Mutations in a nanobody designed against Cas2

The target was the CRISPR-associated endoribonuclease Cas2 from Aquificota. Its site combined an arginine-rich helix (R15 to Y25), strand residues F27, R28 and Y35, and loop residues including G26, P37 and F78.

Target sequence: MKYVVAYDISETPVRVKVSRLLSRYGFRIQLSVFYLPDISEAEVDALYRNIKKLVNPRTDRVFFYPIQQVDIFEGYPFESPEVLLL

Starting nanobody: QVQLQESGGGLVQAGGSLRLSCAASGTIDEPQNMGWYRQAPGKERELVAGISGLGVALYADSVKGRFTISRDNAKNTVYLQMNSLKPEDTAVYYCAVQFLGTGDDDYDYIYWGQGTQVTVSS

The two are predicted to dock like this:
């Protein structure tokens, strides 16, 4: 399955930990957006639970968007895989 | 600081195979995203394949089904198995390692290898 994960996390140490967790399964396509090109439902559930333990629900938002496909566009100069450009 | 050591390039006839290797050295606390890019003369550098910390692979359409990326996290090494090579695959192939930033902007930093030439003769 394919997912896009977008987040808004206030505390820098938490934001770094979340980005490191997401980078295990996917690729950053914008500063706070990751593309997960091939992840199982069990892996998404585990990832969600691990992120939930790290974030503060009062100040932070993390949304998982199941997707069918992505269109390609260029982002900022940091190169990324072709299918990860939105 | 990270250094990348590439190997495995060379000259091969169309239809042949090559295996590229890239070892990342330095202090690494966890697996980083790694990948291969290529640049043919007069063209822009393009992504060939990427691999996440846990081995999730992503491929350019032009190489799907022919190339396979893999990694050995114990050695911090990424491999590109290139099968059914075509003259169009002729390029300098660059290894890349993507480090996650620790600043407020979540910047990622890419370290590049020196490149290895792959030449596919018809």
């Amino acid at each position: 399955m394919k997912y896009v994960v977008a987040y808004d996390i206030s505390e820098t140490p938490v934001r770094v930990k979340v980005s490191r967790l997401l980078s295990r399964y996917g690729f950053r396509i914008q500063l706070s957006v990751f593309y997960l090109p091939d992840i199982s439902e069990a892996e998404v559930d585990a990832l969600y639970r691990n992120i939930k333990k790290l974030v503060n629900p009062r100040t932070d938002r993390v949304f998982f968007y199941p997707i069918q496909q992505v269109d390609i566009f260029e982002g900022y100069p940091f190169e990324s895989p072709e299918v990860l450009l939105l | 600081q990270v250094q990348l050591q590439e190997s495995g390039g060379g000259l091969v006839q169309a239809g042949g195979s090559l295996r590229l290797s890239c070892a990342a050295s330095g202090t690494i606390d966890e697996p980083q995203n790694m990948g291969w890019y290529r640049q043919a003369p007069g063209k822009e550098r393009e992504l060939v394949a990427g691999i996440s910390g846990l081995g999730v692979a992503l491929y350019a359409d032009s190489v799907k089904g022919r190339f396979t990326i893999s990694r050995d996290n114990a050695k911090n090494t990424v491999y590109l198995q290139m099968n059914s090579l075509k003259p169009e695959d002729t390029a300098v192939y660059y290894c890349a390692v993507q480090f996650l930033g620790t600043g407020d902007d979540d910047y990622d930093y890419i370290y590049w290898g020196q490149g290895t030439q792959v030449t596919v003769s018809s």

Numbering ran sequentially along each chain, with no antibody scheme. All structures and binding effects were computed rather than measured, and may be mistaken. Each nanobody mutant was made from and compared with the reference, the best design up to that point.

The L58F mutant in CDR2 was expected to bind more weakly than the reference. The leucine had rested against target F27 and P37, whereas the mutant could not be placed reliably. A rigid aromatic ring may have fitted this hydrophobic patch poorly.

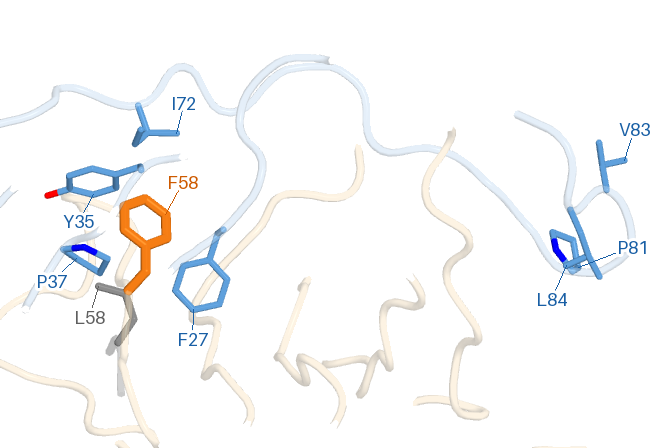
L58F near target F27, Y35 and P37, with the old side chain gray, the new one orange and target residues blue. Here and below, any dashes link polar atoms that lie close in one sampled model; the text counts only contacts that most of the models share.

E30V with N33W, both in CDR1, made predicted binding weaker. Binder E30 had formed a salt bridge with target R20, while N33 had hydrogen-bonded to the backbone of target G26 and contacted F27. The mutant's binding position was uncertain, and either the lost charge or the added bulk could have been responsible.

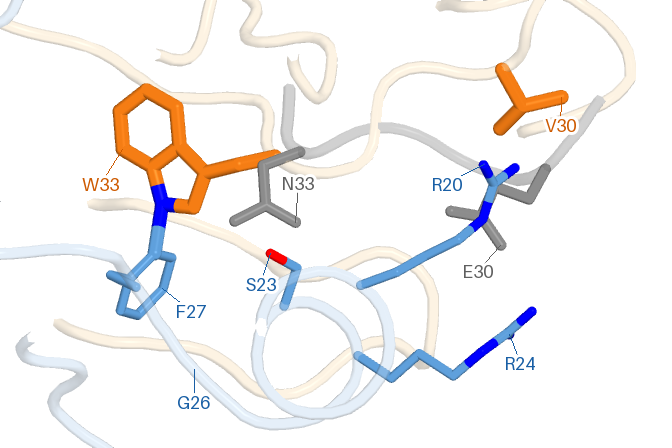
E30V and N33W near target R20, G26 and F27.

Per the model, binding after G50M in CDR2 and D104S in CDR3 moved neither up nor down. Methionine gained packing against target F27, while serine gave up the aspartate's marginal contact with target T12 and R15. The binder shifted and its E30 lost the salt bridge to target R20, so gains and losses may have cancelled.

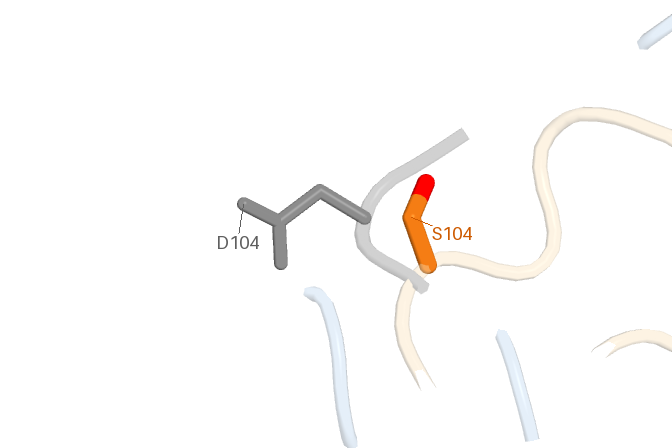
D104S, with the old binder laid onto the new pose and no target residue close enough to draw.

With L54G in CDR2, the modelled complex stayed about as strong as before. Removing the leucine ended its packing against target R24 and Y25 and shifted the pose, but the backbone hydrogen bond to R24 survived. The main chain seemed to matter more here than the side chain.

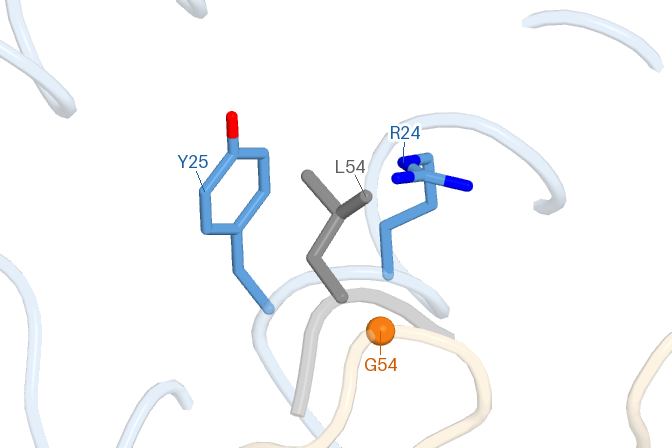
L54G beside target R24 and Y25.

Carrying L58F and the CDR3 mutation D108Y, the computed complex appeared less stable than the reference. Tyrosine removed the charge that had paired with target R28, and no dependable pose emerged. Because L58F had been unfavorable alone, the effect of D108Y remained unknown.

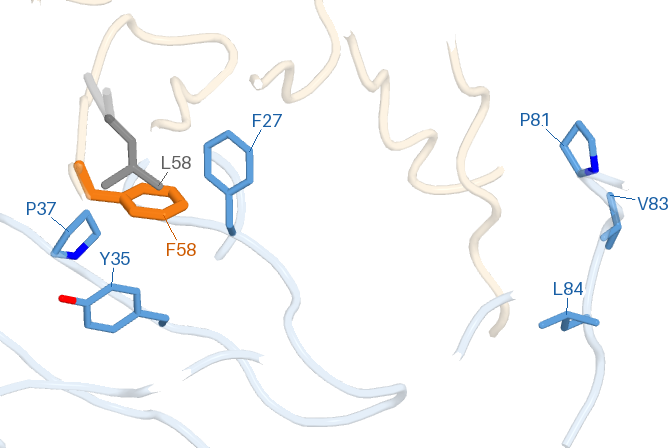
L58F near target F27, Y35 and P37.

The G53T mutant in CDR2 was predicted to bind more strongly and became the reference. Glycine had only grazed target S23 and R24, whereas threonine formed a backbone-to-backbone hydrogen bond with S23. Its branched side chain may have steadied the loop against the end of the helix.

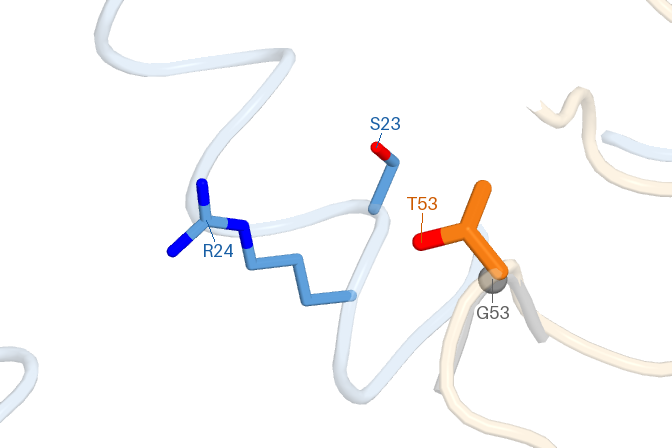
G53T beside target S23 and R24.

A57W with L58H in CDR2 made predicted binding far weaker. Binder A57 had lain at the edge of target P37, and L58 had packed against target F27 and F78. The mutant's placement was unresolved. A ring at 58 again accompanied a loss, although the large tryptophan could also have contributed.

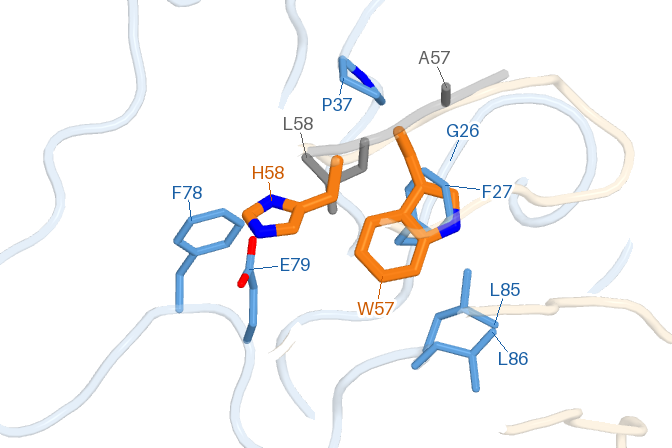
A57W and L58H near target F27, P37 and F78, with the mutant laid onto the earlier pose.

Modelled binding moved downward after N33M and M34V in CDR1. Methionine at 33 packed against target F27 but lacked the asparagine's hydrogen bond to G26, and position 34 made no lasting contact in either form. Binder T53 and L54 also lost their backbone bonds to target S23 and R24, suggesting that the disturbance had spread to CDR2.

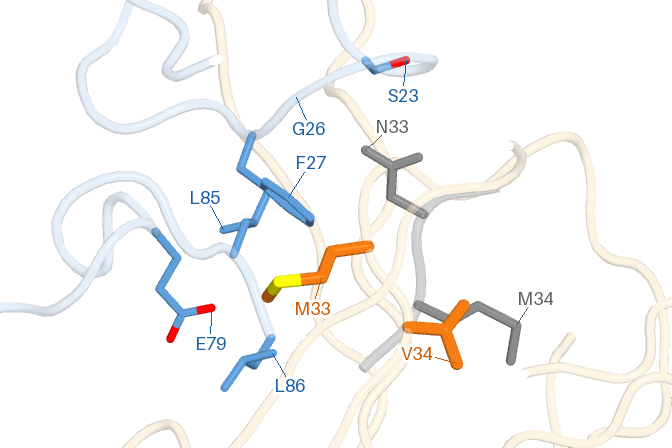
N33M and M34V near target S23, G26 and F27.

Owing to I51F in CDR2, the predicted complex weakened greatly. Both side chains only brushed target F27, and binder T53 even gained a hydrogen bond to the backbone of target S23 as the pose shifted. The contacts did not explain the loss, although position 51 may have helped support the loop.

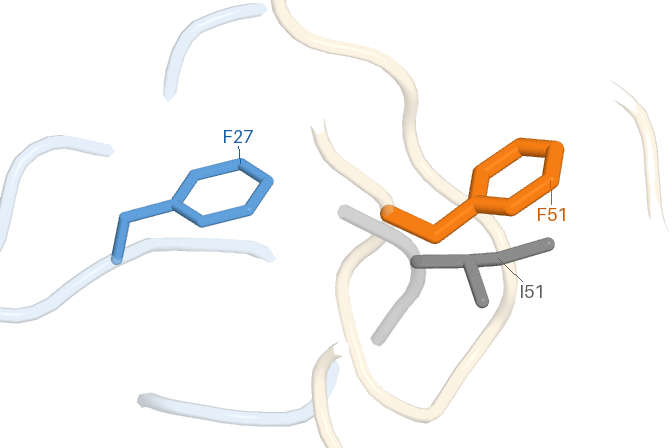
I51F near target F27.

Carrying L54G and the CDR3 mutation L100R, the modelled complex appeared more stable, and this mutant became the reference. Glycine kept the backbone bond to target R24. Arginine packed against target S19 and R20 as leucine had, despite the like charge of R20. In the shifted pose, binder T53, D104 and D106 gained hydrogen bonds to target S23, T12 and Y7, respectively. The earlier neutral result for L54G pointed toward L100R, but that test had lacked T53, and L100R was never tried alone.

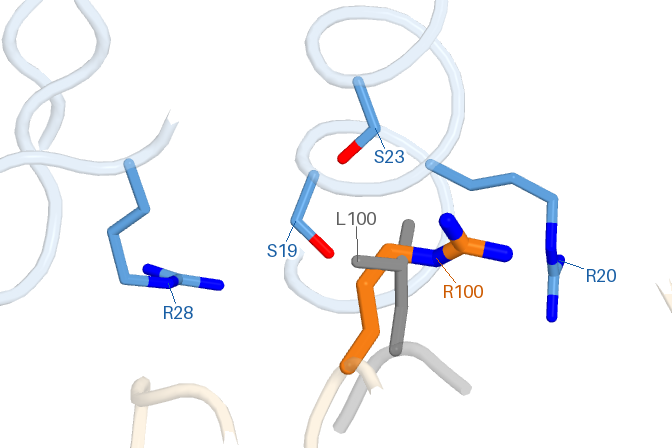
L100R near target S19, R20 and S23.

The Y107F and Y111F double mutant in CDR3 was expected to bind on par with the reference, which was retained. Position 107 kept its contact with target L31 but lost F78, and position 111 moved from target S80 to L85. Neither hydroxyl seemed necessary.

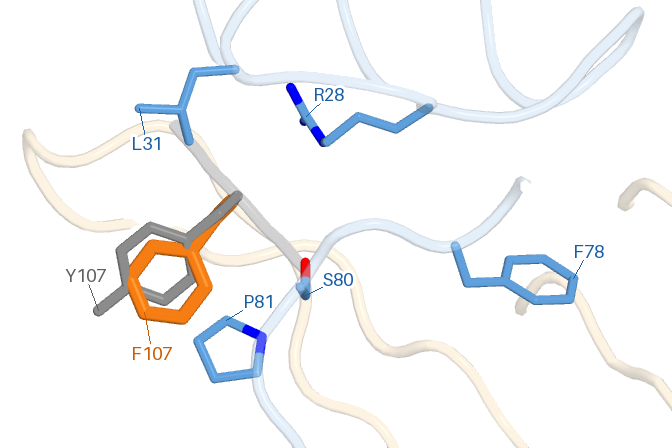
Y107F near target R28, L31 and F78.

N33Q with D108V made predicted binding stronger, giving a new reference. The longer glutamine packed against target F27 and R28 and hydrogen-bonded to the backbone of R28 instead of G26. Valine still packed against R28 but lost the aspartate's salt bridge to it and a backbone bond to target F78. As the pose shifted, binder D106 gained a salt bridge to target R15, and both D106 and R100 met target V16, while D104 and D106 lost hydrogen bonds elsewhere. Neither mutation could be credited separately.

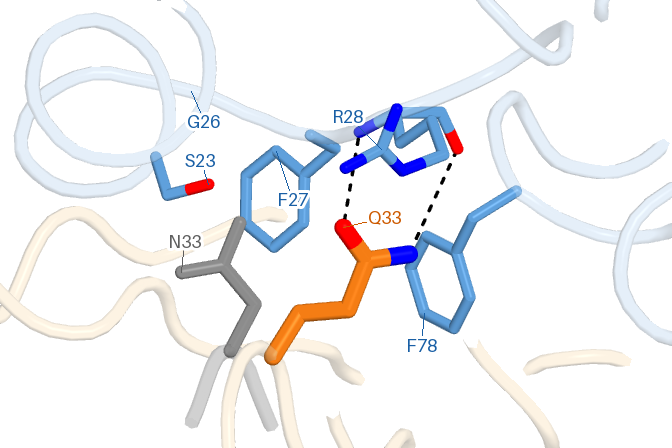
N33Q near target G26, F27 and R28.

Per the model, binding declined after G55Q in CDR2 and V108L. Glutamine lost the glycine's slight contact with target R24, while leucine reached target L31 as well as R28. The pose moved, and binder D104 gained a salt bridge to target R15 as D106 left V16. Either the larger side chain at 108 or the loss of a flexible glycine could have outweighed the new contacts.

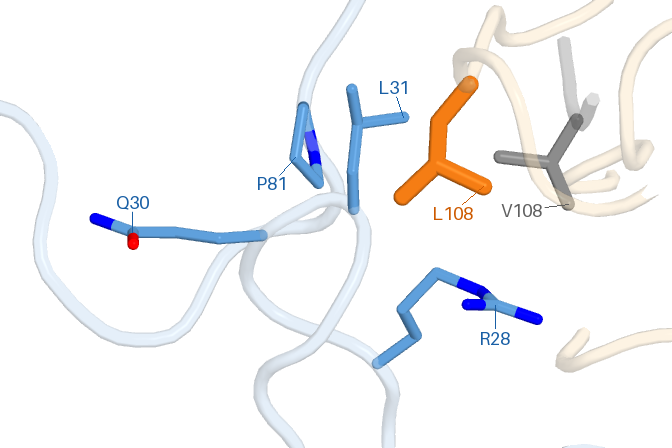
V108L near target R28 and L31, with the old binder laid onto the new pose.

Owing to I51G and the CDR3 mutation I110T, the computed complex weakened. Position 51 remained marginal to target F27, and position 110 traded target L84 for P77. In the altered pose, binder Q32 and D104 gained hydrogen bonds to target R28 and R15, but D106 lost V16. Together with I51F, this suggested a structural role for the isoleucine, although I110T could have shared the cost.

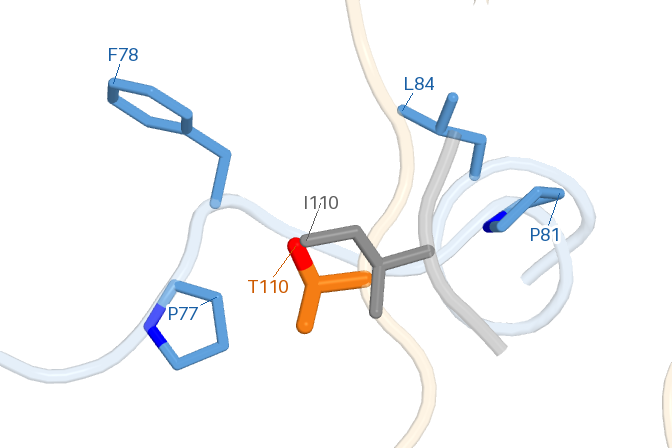
I110T near target P77 and L84.

Carrying Y107K and I110D, the modelled complex appeared about as stable as the reference, which was kept. Position 107 had no persistent contact before or after, and aspartate replaced packing against target L84 with a glancing approach to S80. Binder R100 and D106 also lost target V16, so these hydrophobic contacts seemed dispensable in this mutant.

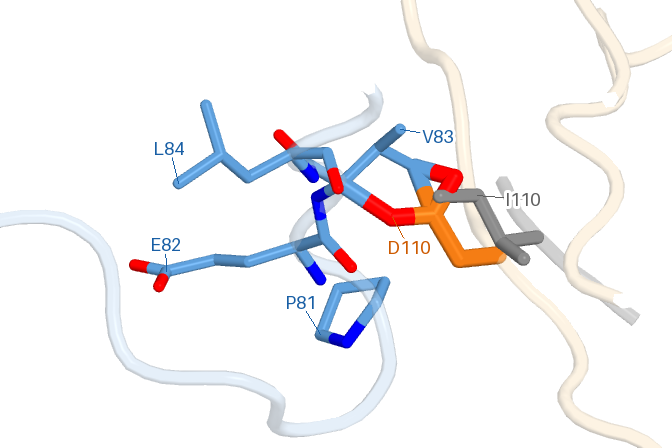
I110D near target P81 and L84.

The S52Q mutant in CDR2 was predicted to bind far more weakly. Serine had hydrogen-bonded to the backbone of target R24 and lain against G26, whereas glutamine reached the S23 backbone and F27. The pose shifted, binder T53 lost its bonds to target S23, and E30 lost its salt bridge to target R20. The longer side chain probably displaced a closely fitted loop.

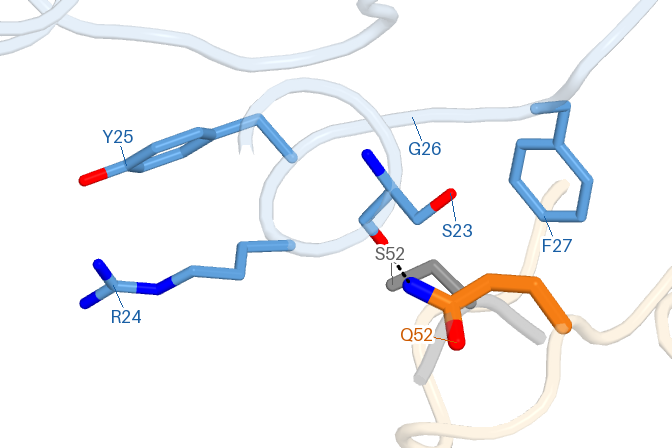
S52Q near target S23, R24, G26 and F27.

The best design carried N33Q, G53T, L54G, L100R and D108V. It was predicted to bind far better than the start, with a confidently modelled interface.

Final nanobody: QVQLQESGGGLVQAGGSLRLSCAASGTIDEPQQMGWYRQAPGKERELVAGISTGGVALYADSVKGRFTISRDNAKNTVYLQMNSLKPEDTAVYYCAVQFRGTGDDDYVYIYWGQGTQVTVSS

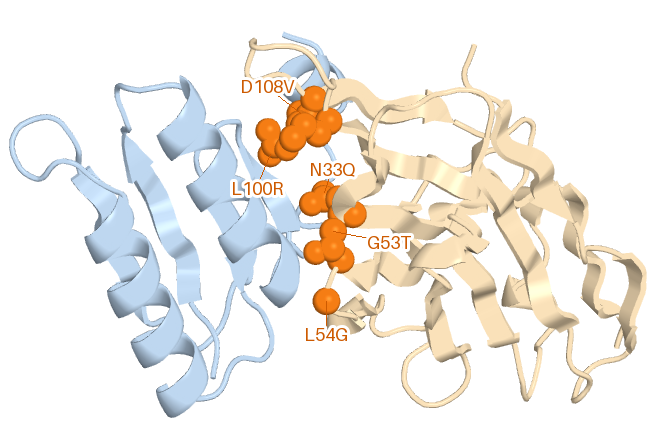
The final complex, with the target pale blue, the binder pale orange and the mutated side chains as orange spheres.

Overall, the predictions favored a compact CDR2 hydrogen-bonded to the backbone of target S23 and R24, with serine at 52, threonine at 53 and no need for a side chain at 54. Binder V56 and L58 supplied aliphatic cover for target Y25, P37, F27 and Y35. Acidic binder residues E30 and D106 paired with target R20 and R15, while target R28 accepted the glutamine at 33 and valine at 108 without a salt bridge. Arginine suited position 100 in combination with G54, and positions 107 and 110 tolerated charged residues when changed together. The predictions argued against rings at 58, lengthening S52 and replacing I51, and less conclusively against large hydrophobic residues at 33.